Mutations in a minibinder designed against urease subunit gamma

The target was urease subunit gamma from Nitrososphaerota.

Target sequence: MIDIQIIIKGEKAQNSFSQKYYYPHESDEEIFFNSVQLVIARIEKKLKINLNEVLTIFLDFLVREHRKKRDIDEIKENLSKLLTHDQVLIGVPELVKKIEFSGRIDLNPKFTIVLNEPILIPEYIIKA

Starting binder sequence: SRMEEIKRRASELSPEGKEKLLAFITEWIESFLEDIDDNYSEEQQKNIFQIFLTDVEAFIDNL

Here is the predicted structure of the unmutated complex.
């Protein structure tokens, strides 16, 4: 079971944007994991991925590592290393300046993870 | 409609905001068109446009 809300706040946004991921049964989760495989295939082809695909990749990593009982602080650190600016569409790093994951996976206690600037923009691009 | 509201919000953007939005949309579409093949389910294909609209809404919110 996956029951996670993702809240993102862009660099200049006045309001946050949220998206709910609710997969209560294995058949629902299979739909999610099929979409993950499509995104991975696009990454392997060196295609830049969009905002929705970024959130999909982050959630997949979170779900897998949480199910492995990985420490939350370690998961948070590794999420911030998962994608680089050149793997995503223009403007996407700024859209996900802050990401919050909250909810529950399986029968485990609810949790919250907050990432700040998980996709870094090199200084030479910012000044161009 | 959802698209009409997006058009209305886009029309209210500054010239700089419109340029950034056009660049985002162009790159989104180009990346996706390079990967059109039979790997997507019929349901996923029907949802692609809704995903696009959601991403555009988030981008406009950040301008």
């Amino acid at each position: 079971m996956i029951d996670i809300q993702i809240i993102i706040k862009g660099e200049k946004a006045q309001n946050s944007f949220s998206q709910k991921y609710y997969y209560p049964h294995e058949s629902d989760e299979e739909i999610f994991f099929n979409s993950v495989q499509l995104v991975i295939a696009r990454i392997e082809k060196k295609l830049k991925i969009n905002l929705n695909e970024v959130l999909t990749i982050f959630l997949d990593f979170l779900v897998r590592e949480h199910r492995k009982k990985r420490d939350i602080d370690e998961i948070k650190e590794n999420l911030s290393k998962l994608l680089t600016h050149d793997q995503v569409l223009i403007g996407v790093p700024e859209l996900v300046k802050k990401i919050e994951f909250s909810g529950r996976i399986d029968l485990n206690p609810k949790f919250t993870i907050v990432l700040n600037e998980p996709i870094l923009i090199p200084e030479y691009i910012i000044k161009a | 409609s959802r698209m009409e509201e997006i058009k209305r919000r886009a029309s209210e953007l500054s010239p700089e905001g419109k340029e950034k939005l056009l660049a985002f949309i162009t790159e989104w579409i180009e990346s996706f068109l390079e990967d059109i093949d039979d790997n997507y389910s019929e349901e996923q294909q029907k949802n692609i446009f809704q995903i696009f609209l959601t991403d555009v809404e988030a981008f406009i919110d950040n301008l």

All structures and effects on binding were computed predictions rather than measurements.

1. The predicted binding outlook for W28Y was neutral, so the starting design remained the running best. In the binder's second helix, W28 had rested against target N50 and L89. Tyrosine kept both contacts and added a hydrogen bond to N50, while other contacts came and went nearby. Either aromatic ring appeared adequate here.

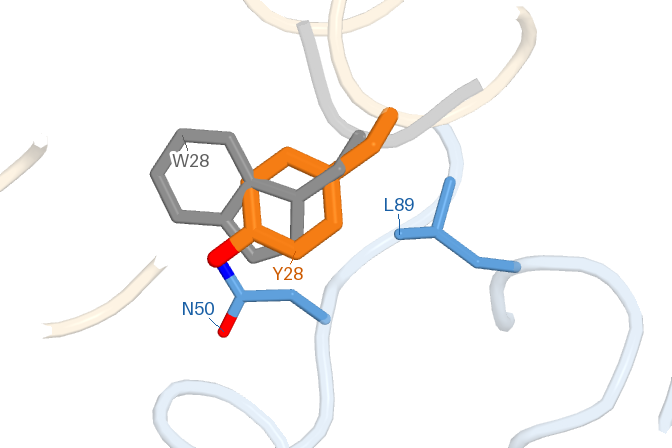
W28Y beside target N50 and L89, with the old side chain in gray, the new one in orange and target residues in blue. These views use one predicted model apiece and draw its polar contacts as dashes; a bond that most other predictions lack is treated as absent in the text.

2. Relative to the running best, F24L was predicted to make a far poorer binder. F24, also in helix 2, had packed against target L95, and with leucine the binder could not be placed reliably. Being hydrophobic was apparently not enough without the ring's size or flat shape.

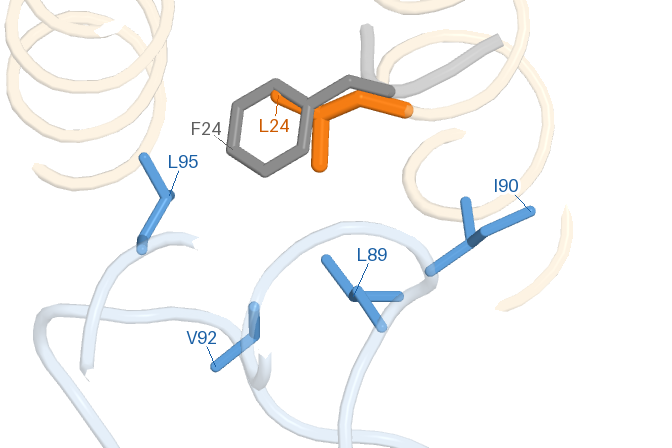
F24L with target L89, I90, V92 and L95.

3. With F24N included, the binder was expected to underperform the running best. Asparagine exchanged the packing against target L95 for a hydrogen bond to the backbone of target I90. New contacts also appeared elsewhere, including a salt bridge from binder E27 to target K48, but these seemingly could not make up for the missing ring.

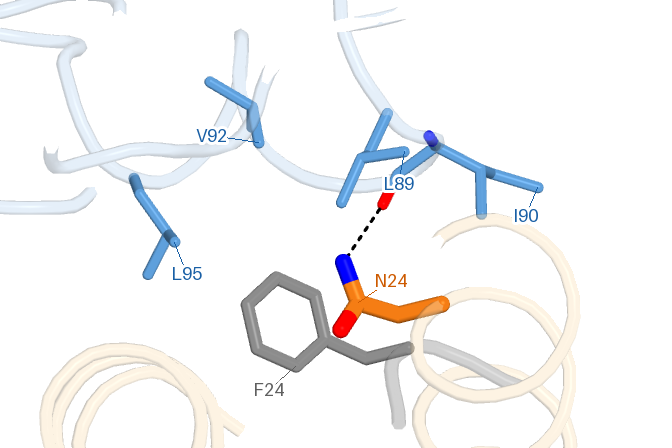
F24N with target L89, I90, V92 and L95.

4. Computed affinity after T54A stood about level with that of the running best. T54, in the binder's third helix, had leaned on target F17, whereas alanine made no consistent contact. The threonine's packing therefore seemed to contribute little.

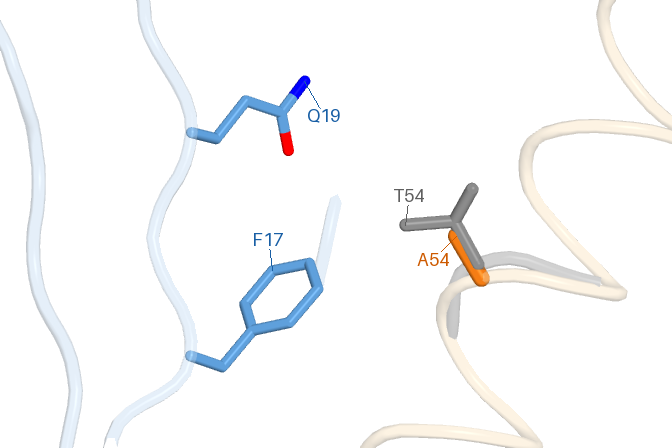
T54A near target F17 and Q19.

5. For Q50E, the modelled binding outlook was neutral. Neither glutamine nor glutamate at this helix 3 position engaged the target steadily, which probably explained why the added charge mattered so little.

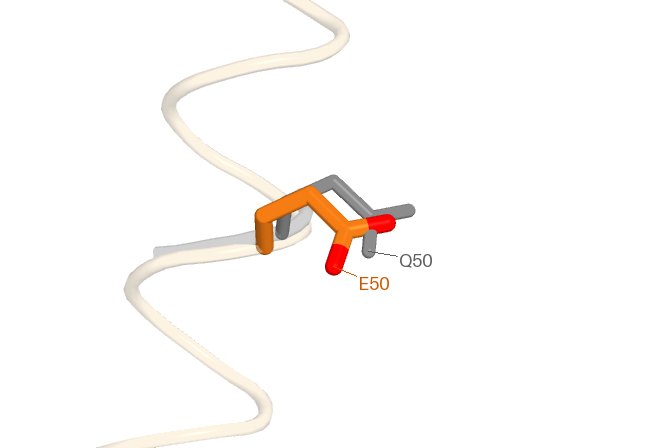
Q50E, with no target residue close enough to be drawn.

6. Compared with the running best, N62S gave a poorer predicted binder. Near the end of helix 3, N62 had packed against target G10, A13 and L95 and hydrogen-bonded to the backbone of the target's E11, K12 and A13. The variant had no dependable bound structure. Serine, shorter and lacking the amide, probably could not sustain those bonds to the target loop.

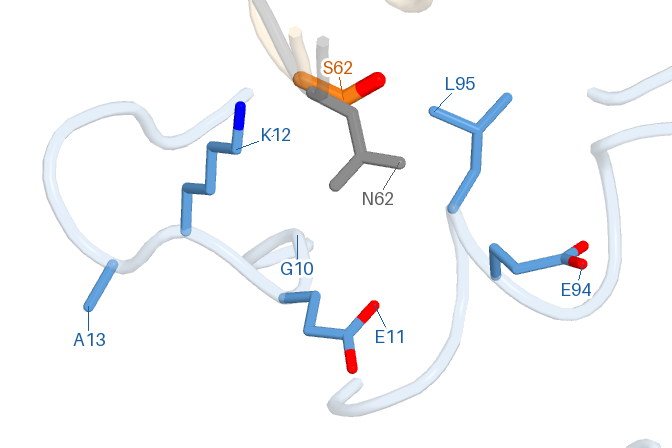
N62S with target G10, E11, K12, A13 and L95.

7. As long as it carried F32E, the binder was expected to fall far short of the running best. F32 in helix 2 had only grazed target R42, yet the variant's position on the target became uncertain. That faint contact did not explain so large a loss. The ring may have supported the binder's own fold, or glutamate may have been repelled by nearby target E53.

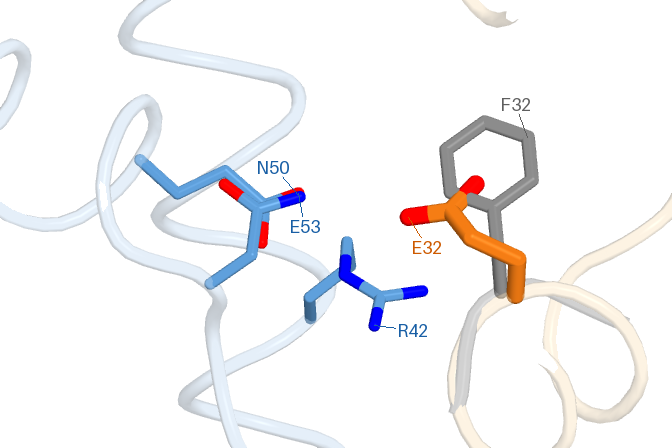
F32E near target R42, N50 and E53.

8. Predicted affinity after W28S stood far below that of the running best. The mutation removed the ring that had covered target N50 and L89, and no convincing complex emerged. Since tyrosine had been tolerated, the position seemed to need a broad packing surface, though not tryptophan specifically.

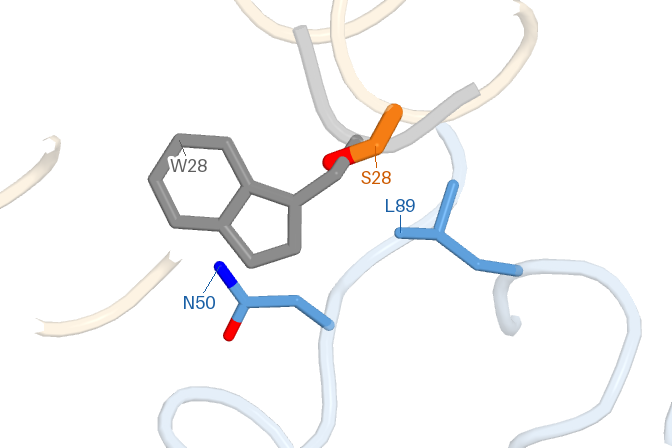
W28S beside target N50 and L89.

9. The computed binding outlook for D55Y was strongly negative. In helix 3, D55 had hydrogen-bonded to the backbone of target L51 and N52 and packed against L51. The variant could not be positioned with confidence. A carboxylate is well suited to accepting bonds from backbone amides, and a bulky tyrosine probably both forfeited them and crowded the site.

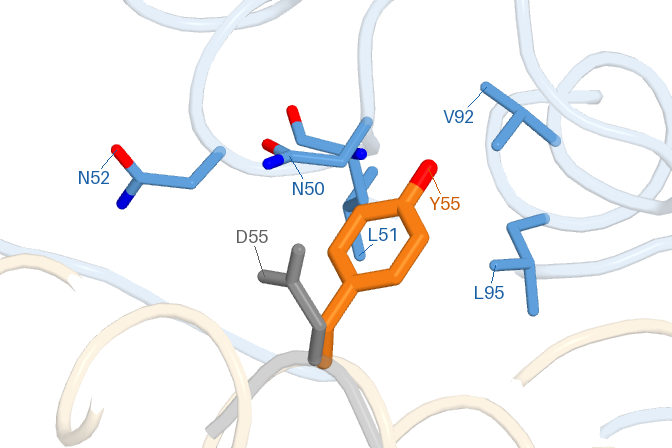
D55Y laid onto the earlier design's pose, with target N50, L51, N52, V92 and L95.

10. Relative to the running best, E27R made a much poorer binder in the predictions. E27 in helix 2 had lain against target L89 and I90 and hydrogen-bonded to the I90 backbone. Arginine left the binding arrangement unresolved. It presumably could not accept that bond, and its positive charge may have been unwelcome near target K48.

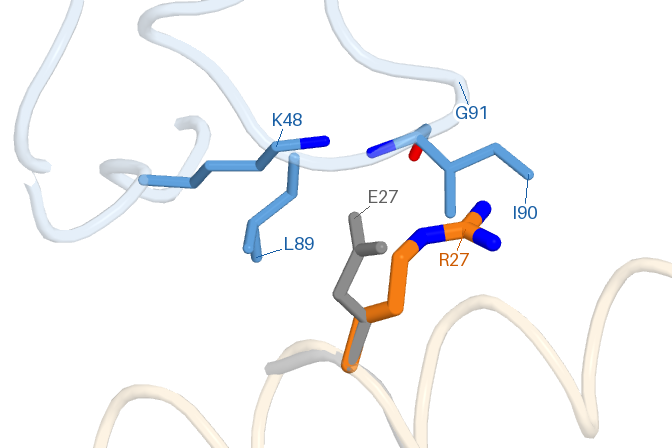
E27R laid onto the earlier design's pose, with target K48, L89, I90 and G91.

11. With A58M included, the binder was predicted to outbind the running best, which was still the starting design. Alanine in helix 3 had reached only target F17, while methionine also reached target I8 and L51. Fuller coverage of this hydrophobic patch apparently outweighed binder D55 losing its packing and backbone hydrogen bonds. The variant became the running best.

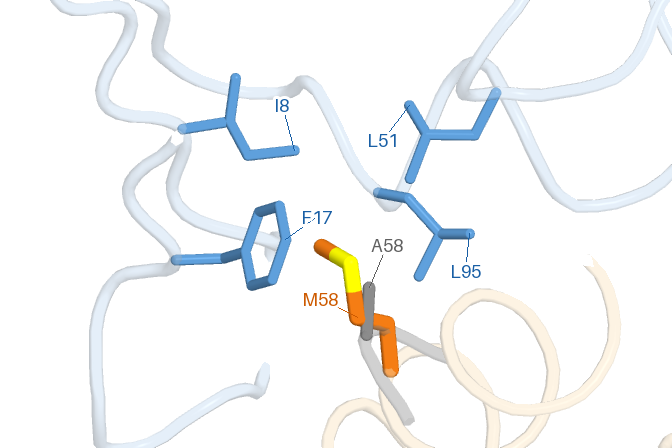
A58M with target I8, F17, L51 and L95.

12. Modelled affinity after F59M stood above that of the running best. With M58 beside it in helix 3, F59 had merely brushed target G91 and L95, whereas methionine packed against both. Its flexible chain probably followed this surface better than a rigid ring. F59M was carried forward with A58M.

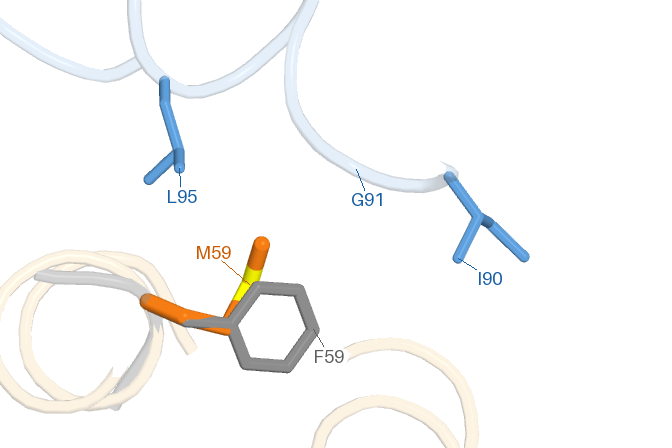
F59M with target I90, G91 and L95.

13. K20R had a neutral predicted binding outlook. Arginine at this helix 2 position gained a salt bridge to target E94 but, like lysine, sat close to the positive charge of target K12. The new pairing may have been worth little in competition with water, and the mutation was not kept.

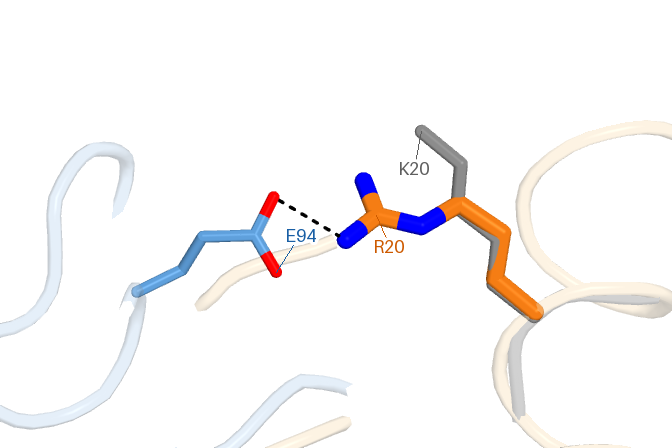
K20R beside target E94.

14. Against the running best, D55E produced a better predicted binder. By this stage, binder D55 had only marginal contact with target N50, L51 and N52. Glutamate packed against N50 and L51 and restored the hydrogen bonds to the L51 and N52 backbone. Unlike tyrosine, it retained the carboxylate, and its extra methylene probably supplied the reach needed after A58M. Packing also shifted along helix 2, with gains at binder F24 and F32 and losses at E27 and D35. D55E joined the running best.

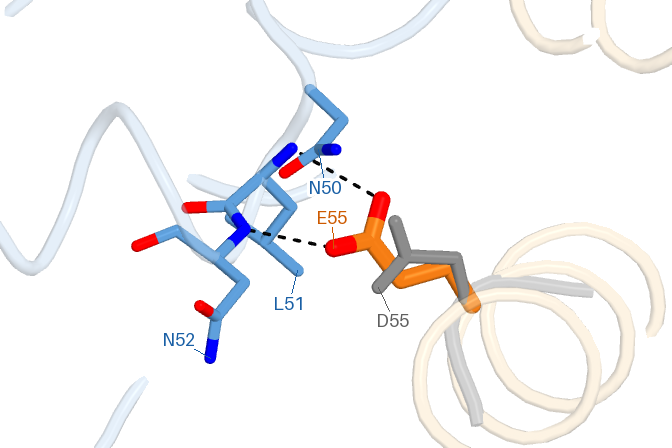
D55E with target N50, L51 and N52.

15. Carrying N39H, the binder was expected to track the running best closely. At the end of helix 2, asparagine had skimmed target L38 and K45, and histidine skimmed only K45. Binder F32 lost its packing against target R42 and E53 at no evident cost. The position seemed peripheral, and N39 was retained.

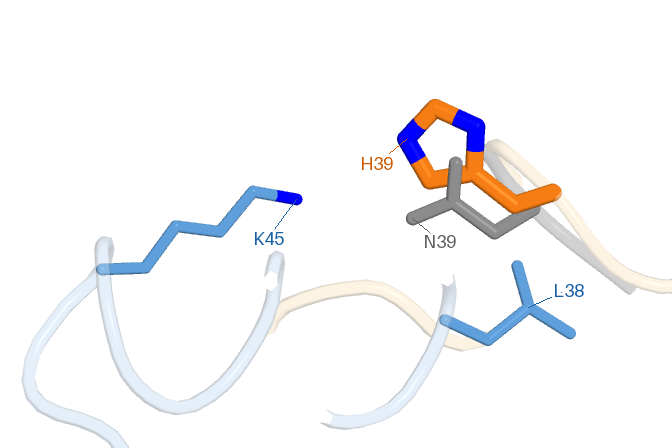
N39H near target L38 and K45.

16. Predicted affinity after D35E remained roughly level with that of the running best. Both acids at this helix 2 position formed salt bridges with target R42 and K45, although binder S31, F32 and E34 gave up some contact in the variant. The preserved charge pairing probably made the extra length tolerable, and D35 stayed.

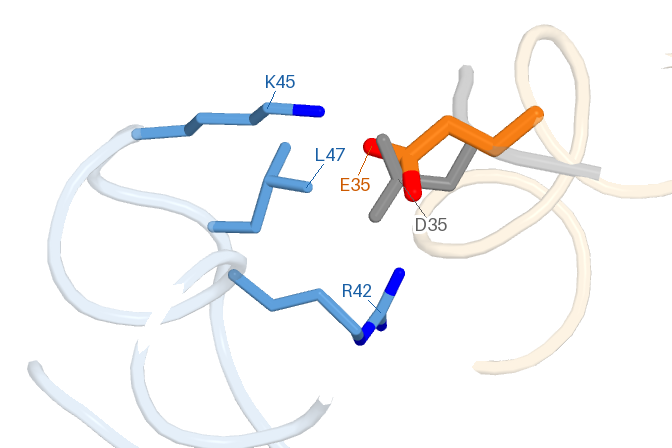
D35E with target R42, K45 and L47.

The best design overall combined D55E, A58M and F59M. It had a confidently modelled interface and was predicted to bind far better than the starting design.

Final binder sequence: SRMEEIKRRASELSPEGKEKLLAFITEWIESFLEDIDDNYSEEQQKNIFQIFLTEVEMMIDNL

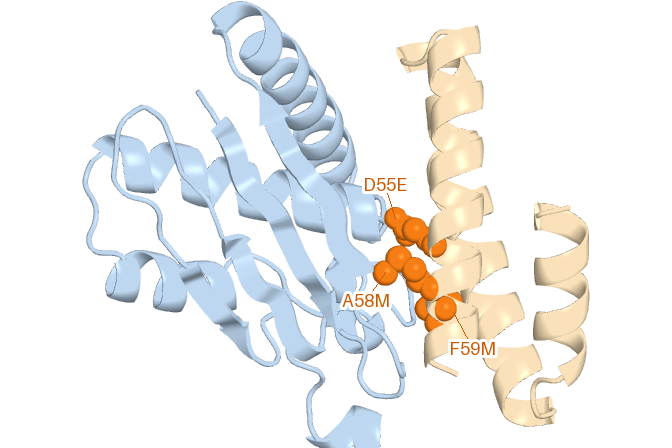
The whole final complex, with the target in pale blue, the binder in pale orange and the side chains from D55E, A58M and F59M as orange spheres.

For this target, the predictions favored a binder that combined hydrophobic packing with hydrogen bonds to the target's backbone. On binder helix 3, they favored methionine at 58 against target I8, F17 and L51, and methionine at 59 against target G91 and L95. Alongside these, glutamate at binder position 55 reached the backbone of target L51 and N52, while asparagine at 62 held the target loop from E11 to A13.

On binder helix 2, they favored phenylalanine at 24 and 32, tryptophan or tyrosine at 28 against target N50 and L89, and glutamate at 27 beside target K48 and I90. Either acid served at binder position 35, opposite target R42 and K45. The mutations tried at binder positions 20, 39, 50 and 54 made little predicted difference. The changes to avoid, according to the predictions, were replacing the binder's rings at 24, 28 or 32 with smaller or charged side chains, reversing the charge at 27, placing a bulky ring at 55 and shortening the side chain at 62.